Mutations in a minibinder against a Bruchini MD-2-related lipid-recognition domain-containing protein

The target is an MD-2-related lipid-recognition domain-containing protein from Bruchini.

Target sequence: MIMKTPTAILTLLFYLQLVQCSYDEAVEFKDTNVNILALYRCEDESISNFHDIELKNDGENKWAYFTIKLDEDFDETFMVRMTADQWDNGAWQENVYSTEGSFCNMIEQYGHDFYKNFREHMNPPLPEVCKYEKGDYTLNDFTCTPKDFDIPSMLMGTFKVNLEIINPAEEKIACVVCELEISAG

Starting binder sequence: MSKKELLAAFYIVEELKITLKLKDENGKEVEVYFDDENNSVVLKTSDGIITRLKRDYYRKLAKKYL

In silico complex, binder last:
Amino acid sequence: MIMKTPTAILTLLFYLQLVQCSYDEAVEFKDTNVNILALYRCEDESISNFHDIELKNDGENKWAYFTIKLDEDFDETFMVRMTADQWDNGAWQENVYSTEGSFCNMIEQYGHDFYKNFREHMNPPLPEVCKYEKGDYTLNDFTCTPKDFDIPSMLMGTFKVNLEIINPAEEKIACVVCELEISAG
Amino acid sequence: MSKKELLAAFYIVEELKITLKLKDENGKEVEVYFDDENNSVVLKTSDGIITRLKRDYYRKLAKKYL
């Protein structure tokens, strides 16, 4: 555990060389294949704000349908919490990946094209500014692809993803589970 | 940042137990460190987005790319 100065320098130079080599390669989420296997409400939930969830398959694409009832105005103070379990060797490896932060920040910075498509397919349509009036919103005939996102892919394999929306009072207002398979394209 | 750059950073913070302050392509600061209690790397952006990856998971990814 105690490293002498020459050894520490060599170790750091080795890691810096690895970083330099990676500049010549780009593996991005947009170049992956994503197969959505299932979409449903979280099991432990009496949350009624997110309902009528359906995933329809036309043989080539999968289409999502759901309704969200906003009981309060939505803005940048609303948070997302996402966790992913990975199916590996016949068992779920729990919470191998997680992320959390403001919904508005995440969508605007990492999912711009997804967000545009999402807003426009919602009924009533959501405004471009991430600030929504309370009311009932229905999504019909929604589909997206990995090309709608510009982030490095840190997810590869079969996952069960739990996604929660949390208001400023720390209350869950939506909870959905998405089972999906991500592979190199 | 590319996937390889992130994976290399994960190994550095895991081994050296330091905090790295990196920048993405937009100049936004990303803080990376290893959380021994949860056996995970943590990435924290300046706008408050926090991401965690378990050690065994990112090491498995690294075998494919390094």

Every structure and every effect on binding described here is a computational prediction, not a measurement.

Trial 1 introduces G48->Y and L53->F into the starting binder, which serves as the first reference. The change is predicted to be neutral for binding. Both positions lie in the binder's fourth strand. Tyrosine at 48, like glycine, only grazes target E100 and G101, and phenylalanine at 53 rests on target Y97 and M154 as leucine does. The larger side chains find no new partners, and neither is kept.

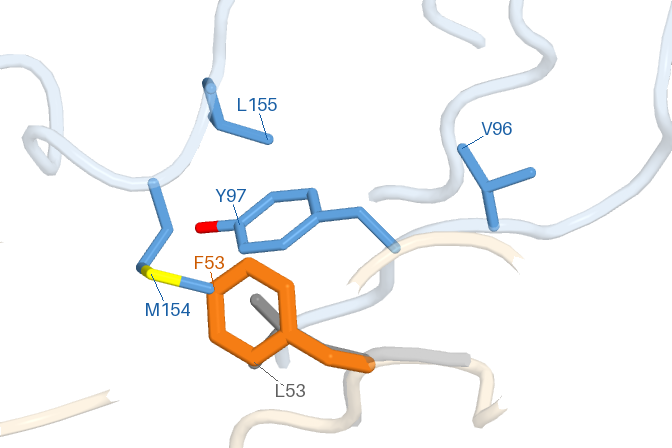
L53->F with target V96, Y97, M154 and L155, showing the old side chain in gray, the new one in orange and target residues in blue. In every panel, a dashed line is a polar contact in that particular model; the text counts only contacts that most of the models share.

Trial 2 tests K4->R in the first helix. Against the reference, predicted binding is a tie. The lysine has no stable contact, whereas arginine lies against target Y23 and the binder shifts position. Arginine often pairs well with aromatic rings, but no benefit is evident here.

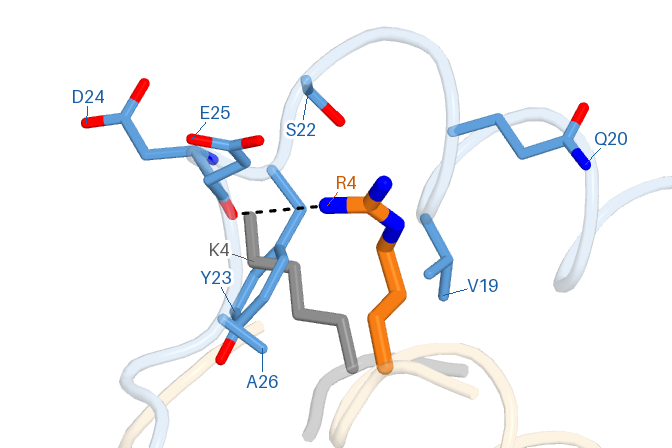
K4->R with target S22, Y23 and D24.

Trial 3 makes E5->Y, also in the first helix. The variant is expected to bind about as well as the reference. Glutamate skims target S22 and Y23, and tyrosine merely skims target V19, so the ring finds little to cover. Binder F10 also loses contact with target M154.

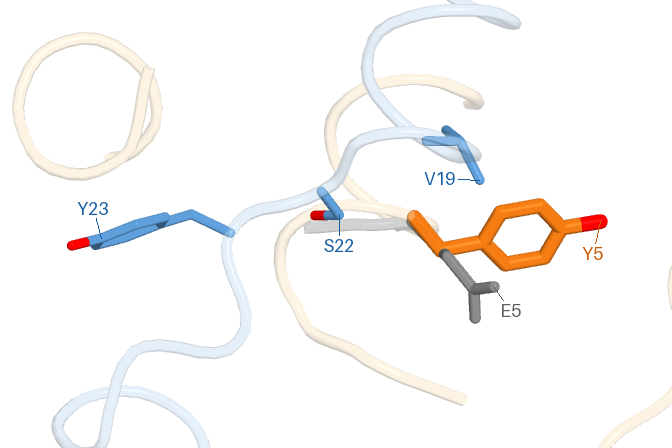
E5->Y with target V19, S22 and Y23.

Trial 4 tries E5->D at the same site. The change is neutral for computed binding. The shorter acid settles against target V19 as the pose moves. With glutamate, tyrosine and aspartate all faring alike, position 5 appears to contribute little.

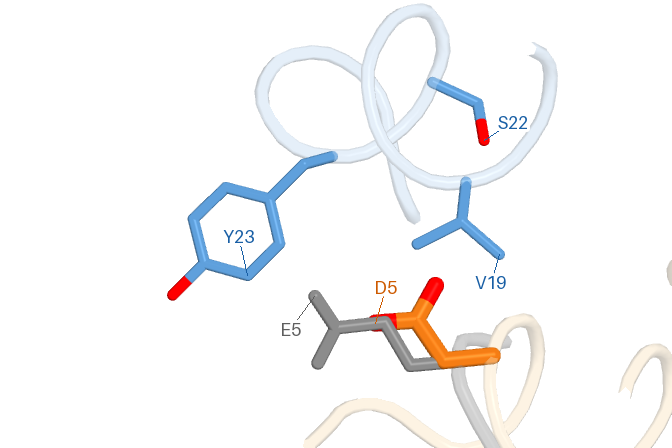
E5->D with target V19, S22 and Y23.

Trial 5 places T51->H in the fourth strand. In predicted binding, the advantage goes to the variant. Threonine packs against target Y97 and T99 and hydrogen-bonds to T99. Histidine packs against and hydrogen-bonds to both, and does the same with target Y110. Its compact ring offers a flat face together with polar nitrogens, which plausibly suits a site lined with aromatic rings and hydroxyl groups. Nearby, binder D47 gains packing with target N105, and binder I49 with target Q109. This variant becomes the reference.

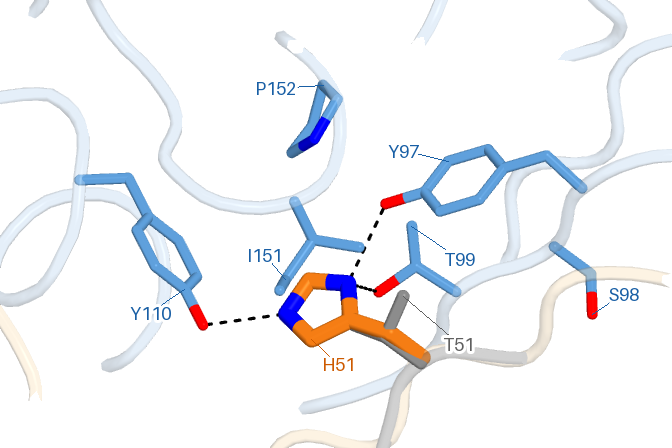
T51->H with target Y97, T99 and Y110.

Trial 6 combines two loop mutations, E25->K and D47->N. The variant is predicted to bind more tightly than the reference. Glutamate at 25 hardly touches target D150, a like charge, while lysine packs against it and forms a salt bridge. Asparagine at 47 retains the aspartate's packing and backbone hydrogen bond with target N105. Elsewhere, binder L6 gains contact with target P152, and binder I12 leaves target Y15. The new charge pair is an attractive explanation, but neither mutation is tested alone. Both are carried forward in the new reference.

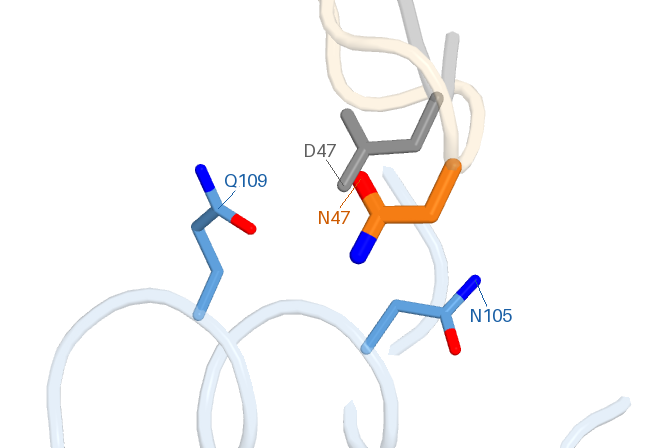
D47->N with target N105 and Q109.

Trial 7 makes I50->V in the fourth strand. The change has no clear effect on predicted binding. Either residue hydrogen-bonds to target T99 and E100 through its backbone. Valine is also β-branched and suited to a strand, which probably lets that pairing continue undisturbed.

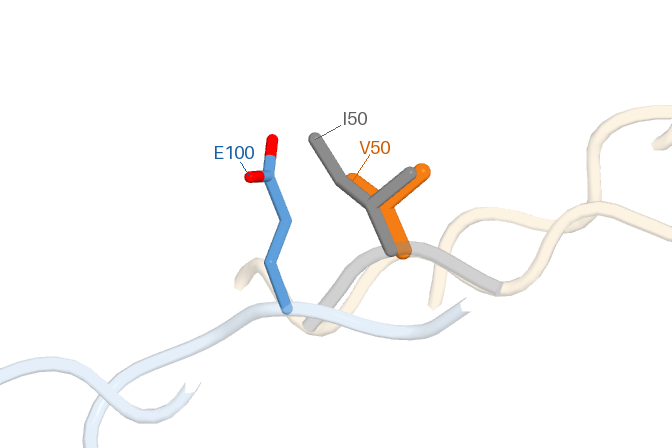
I50->V with target E100.

Trial 8 tests K60->V in the second helix. Here the computed binding advantage lies with the reference. Lysine hydrogen-bonds to target Q86 and forms a salt bridge with target D88. Valine, short and nonpolar, can do neither, and is left without a lasting contact as the binder moves. This polar patch seems to call for a long, positively charged side chain.

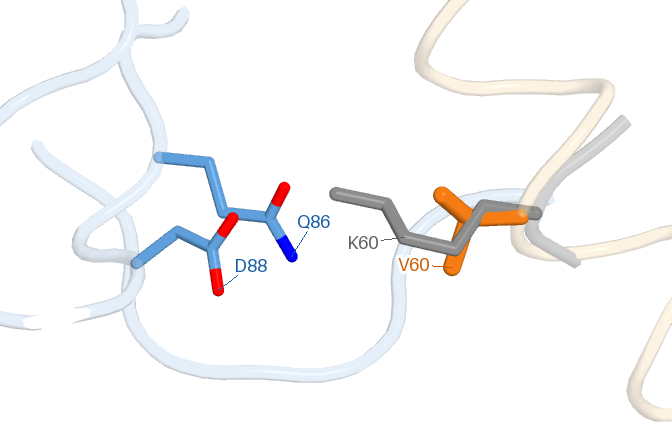
K60->V with target Q86 and D88.

Trial 9 pairs H51->S with Y58->K. The variant is expected to bind far more weakly than the reference. Serine keeps the hydrogen bonds to target Y97 and T99, but loses the packing on T99 and all contact with target Y110. Position 58, in the second helix, has no consistent target contact with either residue. Binder K60 loses its hydrogen bond to target Q86, while binder K3 and T45 pick up contacts with target V27 and Q109, respectively. Removal of the histidine ring is a likely cause, although Y58->K could also act indirectly through the binder's fold.

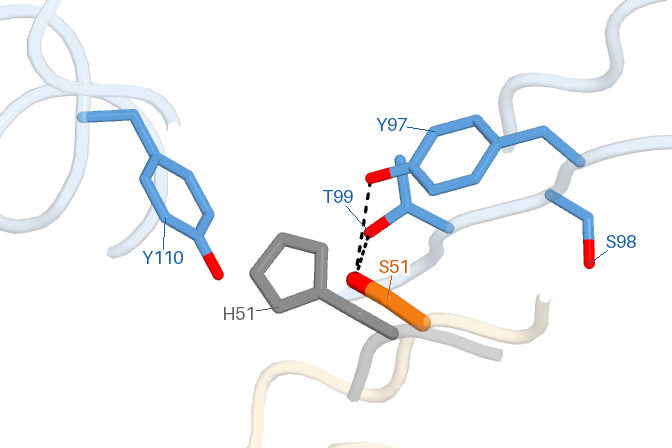
H51->S with target Y97, T99 and Y110.

Trial 10 makes Y11->F in the first helix. The change is modelled as neutral for binding. Tyrosine leans on target Y15, whereas phenylalanine has no persistent partner, which suggests that this contact is dispensable.

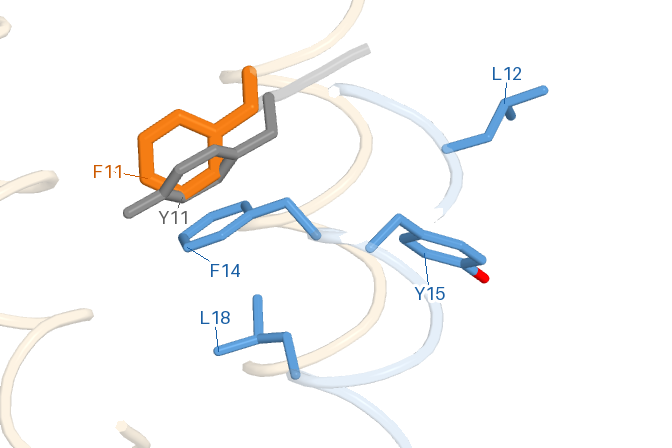
Y11->F with target F14, Y15 and L18.

Trial 11 tests E15->Y in the same helix. Variant and reference are level in predicted binding. Glutamate only brushes target A8, and the tyrosine makes no regular contact in a shifted pose. As at position 5, an aromatic ring does not by itself enlarge the interface.

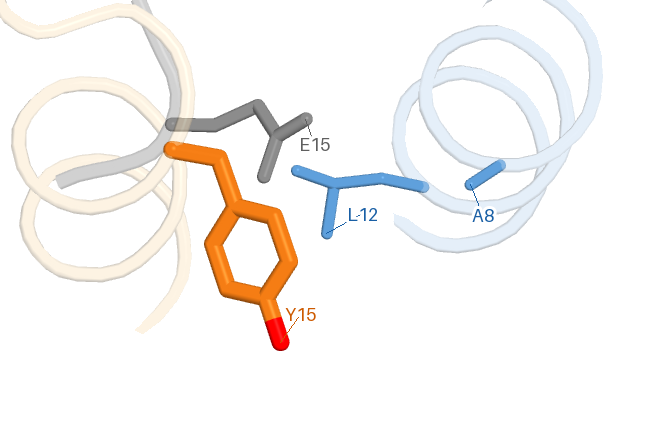
E15->Y with target A8 and L12.

Trial 12 combines H51->N and A62->I. The variant is predicted to bind much less tightly than the reference. Asparagine preserves only the packing on target Y97, with none of the histidine's hydrogen bonds. Position 62, in the second helix, stays clear of the target with either residue. The pose changes: binder K3 gains target V27, but binder L6, F10 and D24 lose their contacts with target P152, M154 and Q109, respectively. A polar group alone seems a poor substitute for the ring at 51, though the share due to A62->I is unknown.

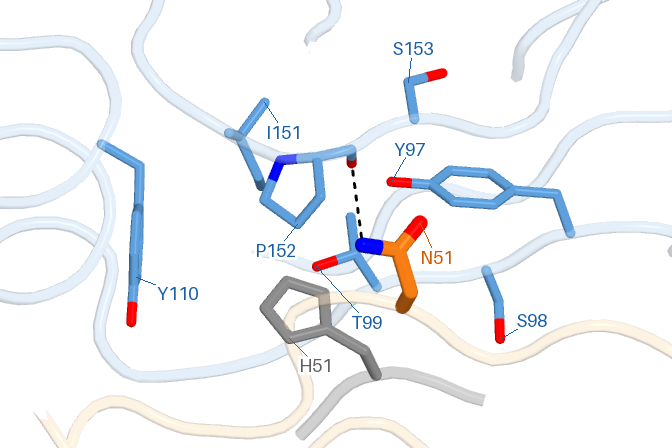
H51->N with target Y97, T99 and Y110.

Trial 13 introduces I49->V and H51->Y, both in the fourth strand. The change hurts predicted binding. Valine still touches target N105 and M106 but no longer reaches target Q109 or Y110. Tyrosine packs against target Y97 and T99, yet forms none of the histidine's hydrogen bonds and also misses Y110. In the altered pose, binder N47 adds hydrogen bonds to target Q109 and the N105 backbone, and binder L6 leaves target P152. The two mutations cannot be separated, but every replacement of H51 tried so far loses target Y110, which points to that contact as valuable.

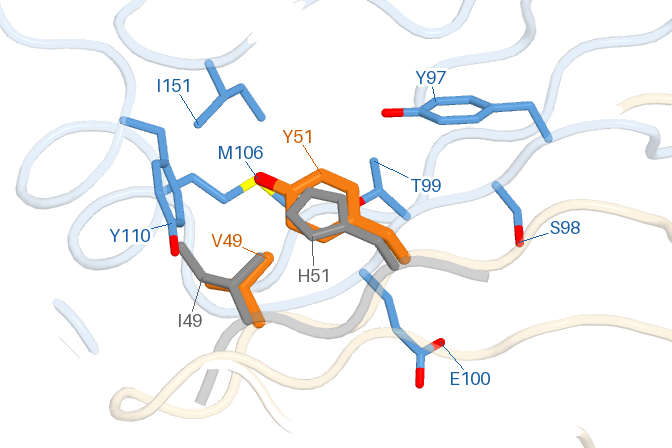
I49->V and H51->Y with target Y97, T99, M106 and Y110.

Trial 14 revisits L53->F, this time alone. Compared with the reference, the variant has the advantage in predicted binding. Leucine in this background touches only target Y97, while phenylalanine spans Y97 and target M154, an aromatic and a sulfur-bearing side chain that both pack well against a ring. In trial 1 leucine already reached M154, which may explain the tie there, although the accompanying G48->Y could also have masked a gain. This variant becomes the reference.

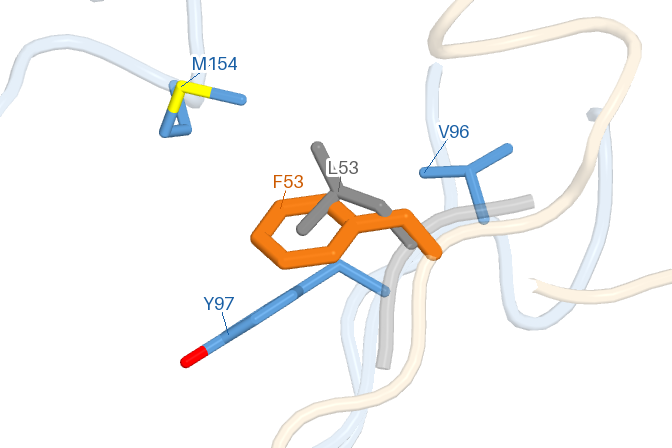
L53->F with target V96, Y97 and M154.

Trial 15 makes I12->Y in the first helix. The variant is expected to bind about as strongly as the reference. Isoleucine has no firm contact here, and tyrosine packs against target L12 and Y15, but binder Y11 loses its contact with target F14. One peripheral contact may simply be traded for another.

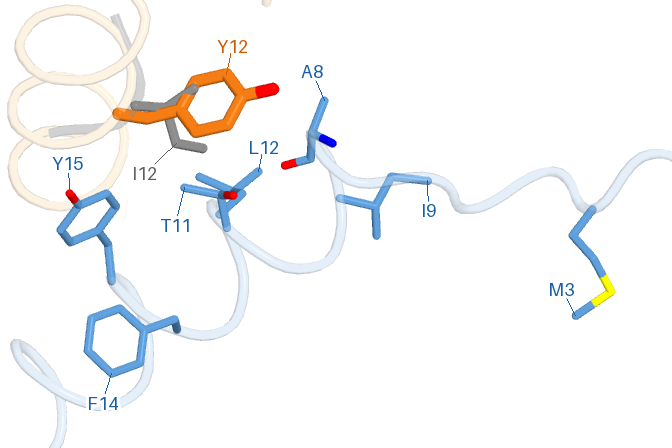
I12->Y with target L12, F14 and Y15.

Trial 16 tests Y57->W in the second helix. The change is computed to weaken binding. Tyrosine sits among target Q86, V96, M154, L155 and F159 and hydrogen-bonds to the backbone of target M154 and M156. Tryptophan gives up those backbone bonds and the packing on Q86 and F159, though it hydrogen-bonds to Q86. Binder K3 also loses its packing on target S153, binder K60 its bond to Q86, and binder L61 its packing on M156. The site appears to fit a phenol closely, and the bulkier indole lacks the hydroxyl.

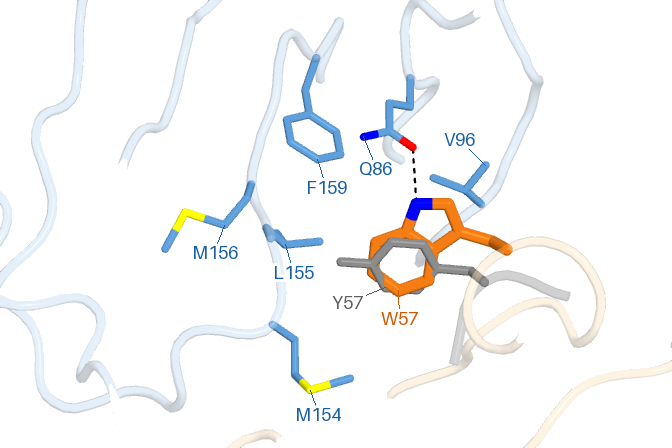
Y57->W with target Q86, V96, M154, L155, M156 and F159.

The best design is the variant from trial 14, which carries E25->K, D47->N, T51->H and L53->F. It is predicted to bind far better than the starting binder, and its interface is modelled with confidence.

Final binder sequence: MSKKELLAAFYIVEELKITLKLKDKNGKEVEVYFDDENNSVVLKTSNGIIHRFKRDYYRKLAKKYL

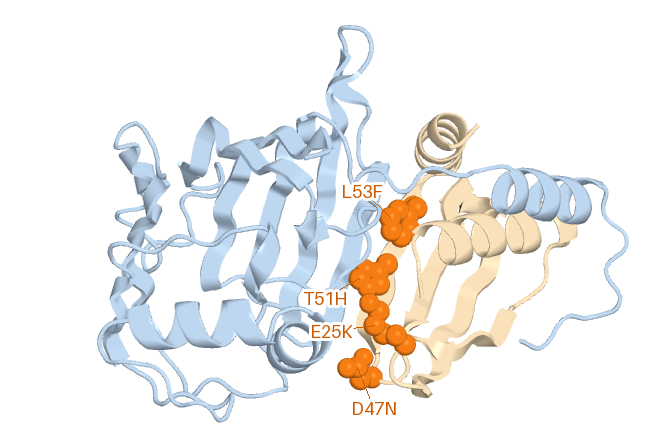
The final complex, with the target in pale blue, the binder in pale orange and the side chains that differ from the start as orange spheres.

For this target, the predictions favor a binder strand that pairs with the target strand from V96 to E100, using the backbone of binder residues 50, 52 and 54. Along it, they favor histidine at 51, bridging target Y97, T99 and Y110, and phenylalanine at 53, covering target Y97 and M154. Isoleucine at 49 also reaches target Y110, though its contribution is not isolated. In the second helix, they favor tyrosine at 57, for its packing and its bonds to the target backbone, and lysine at 60, for target Q86 and D88. Lysine at 25, opposite target D150, and asparagine at 47, beside target N105, are favored as a pair. Binder L6, L7, F10 and L61 add nonpolar packing around target M154.

The predictions argue against a short nonpolar residue at 60 and tryptophan at 57, and, less directly, against serine, asparagine or tyrosine at 51. The substitutions tried at binder positions 4, 5, 11, 12, 15 and 50 are tolerated but bring no clear predicted gain.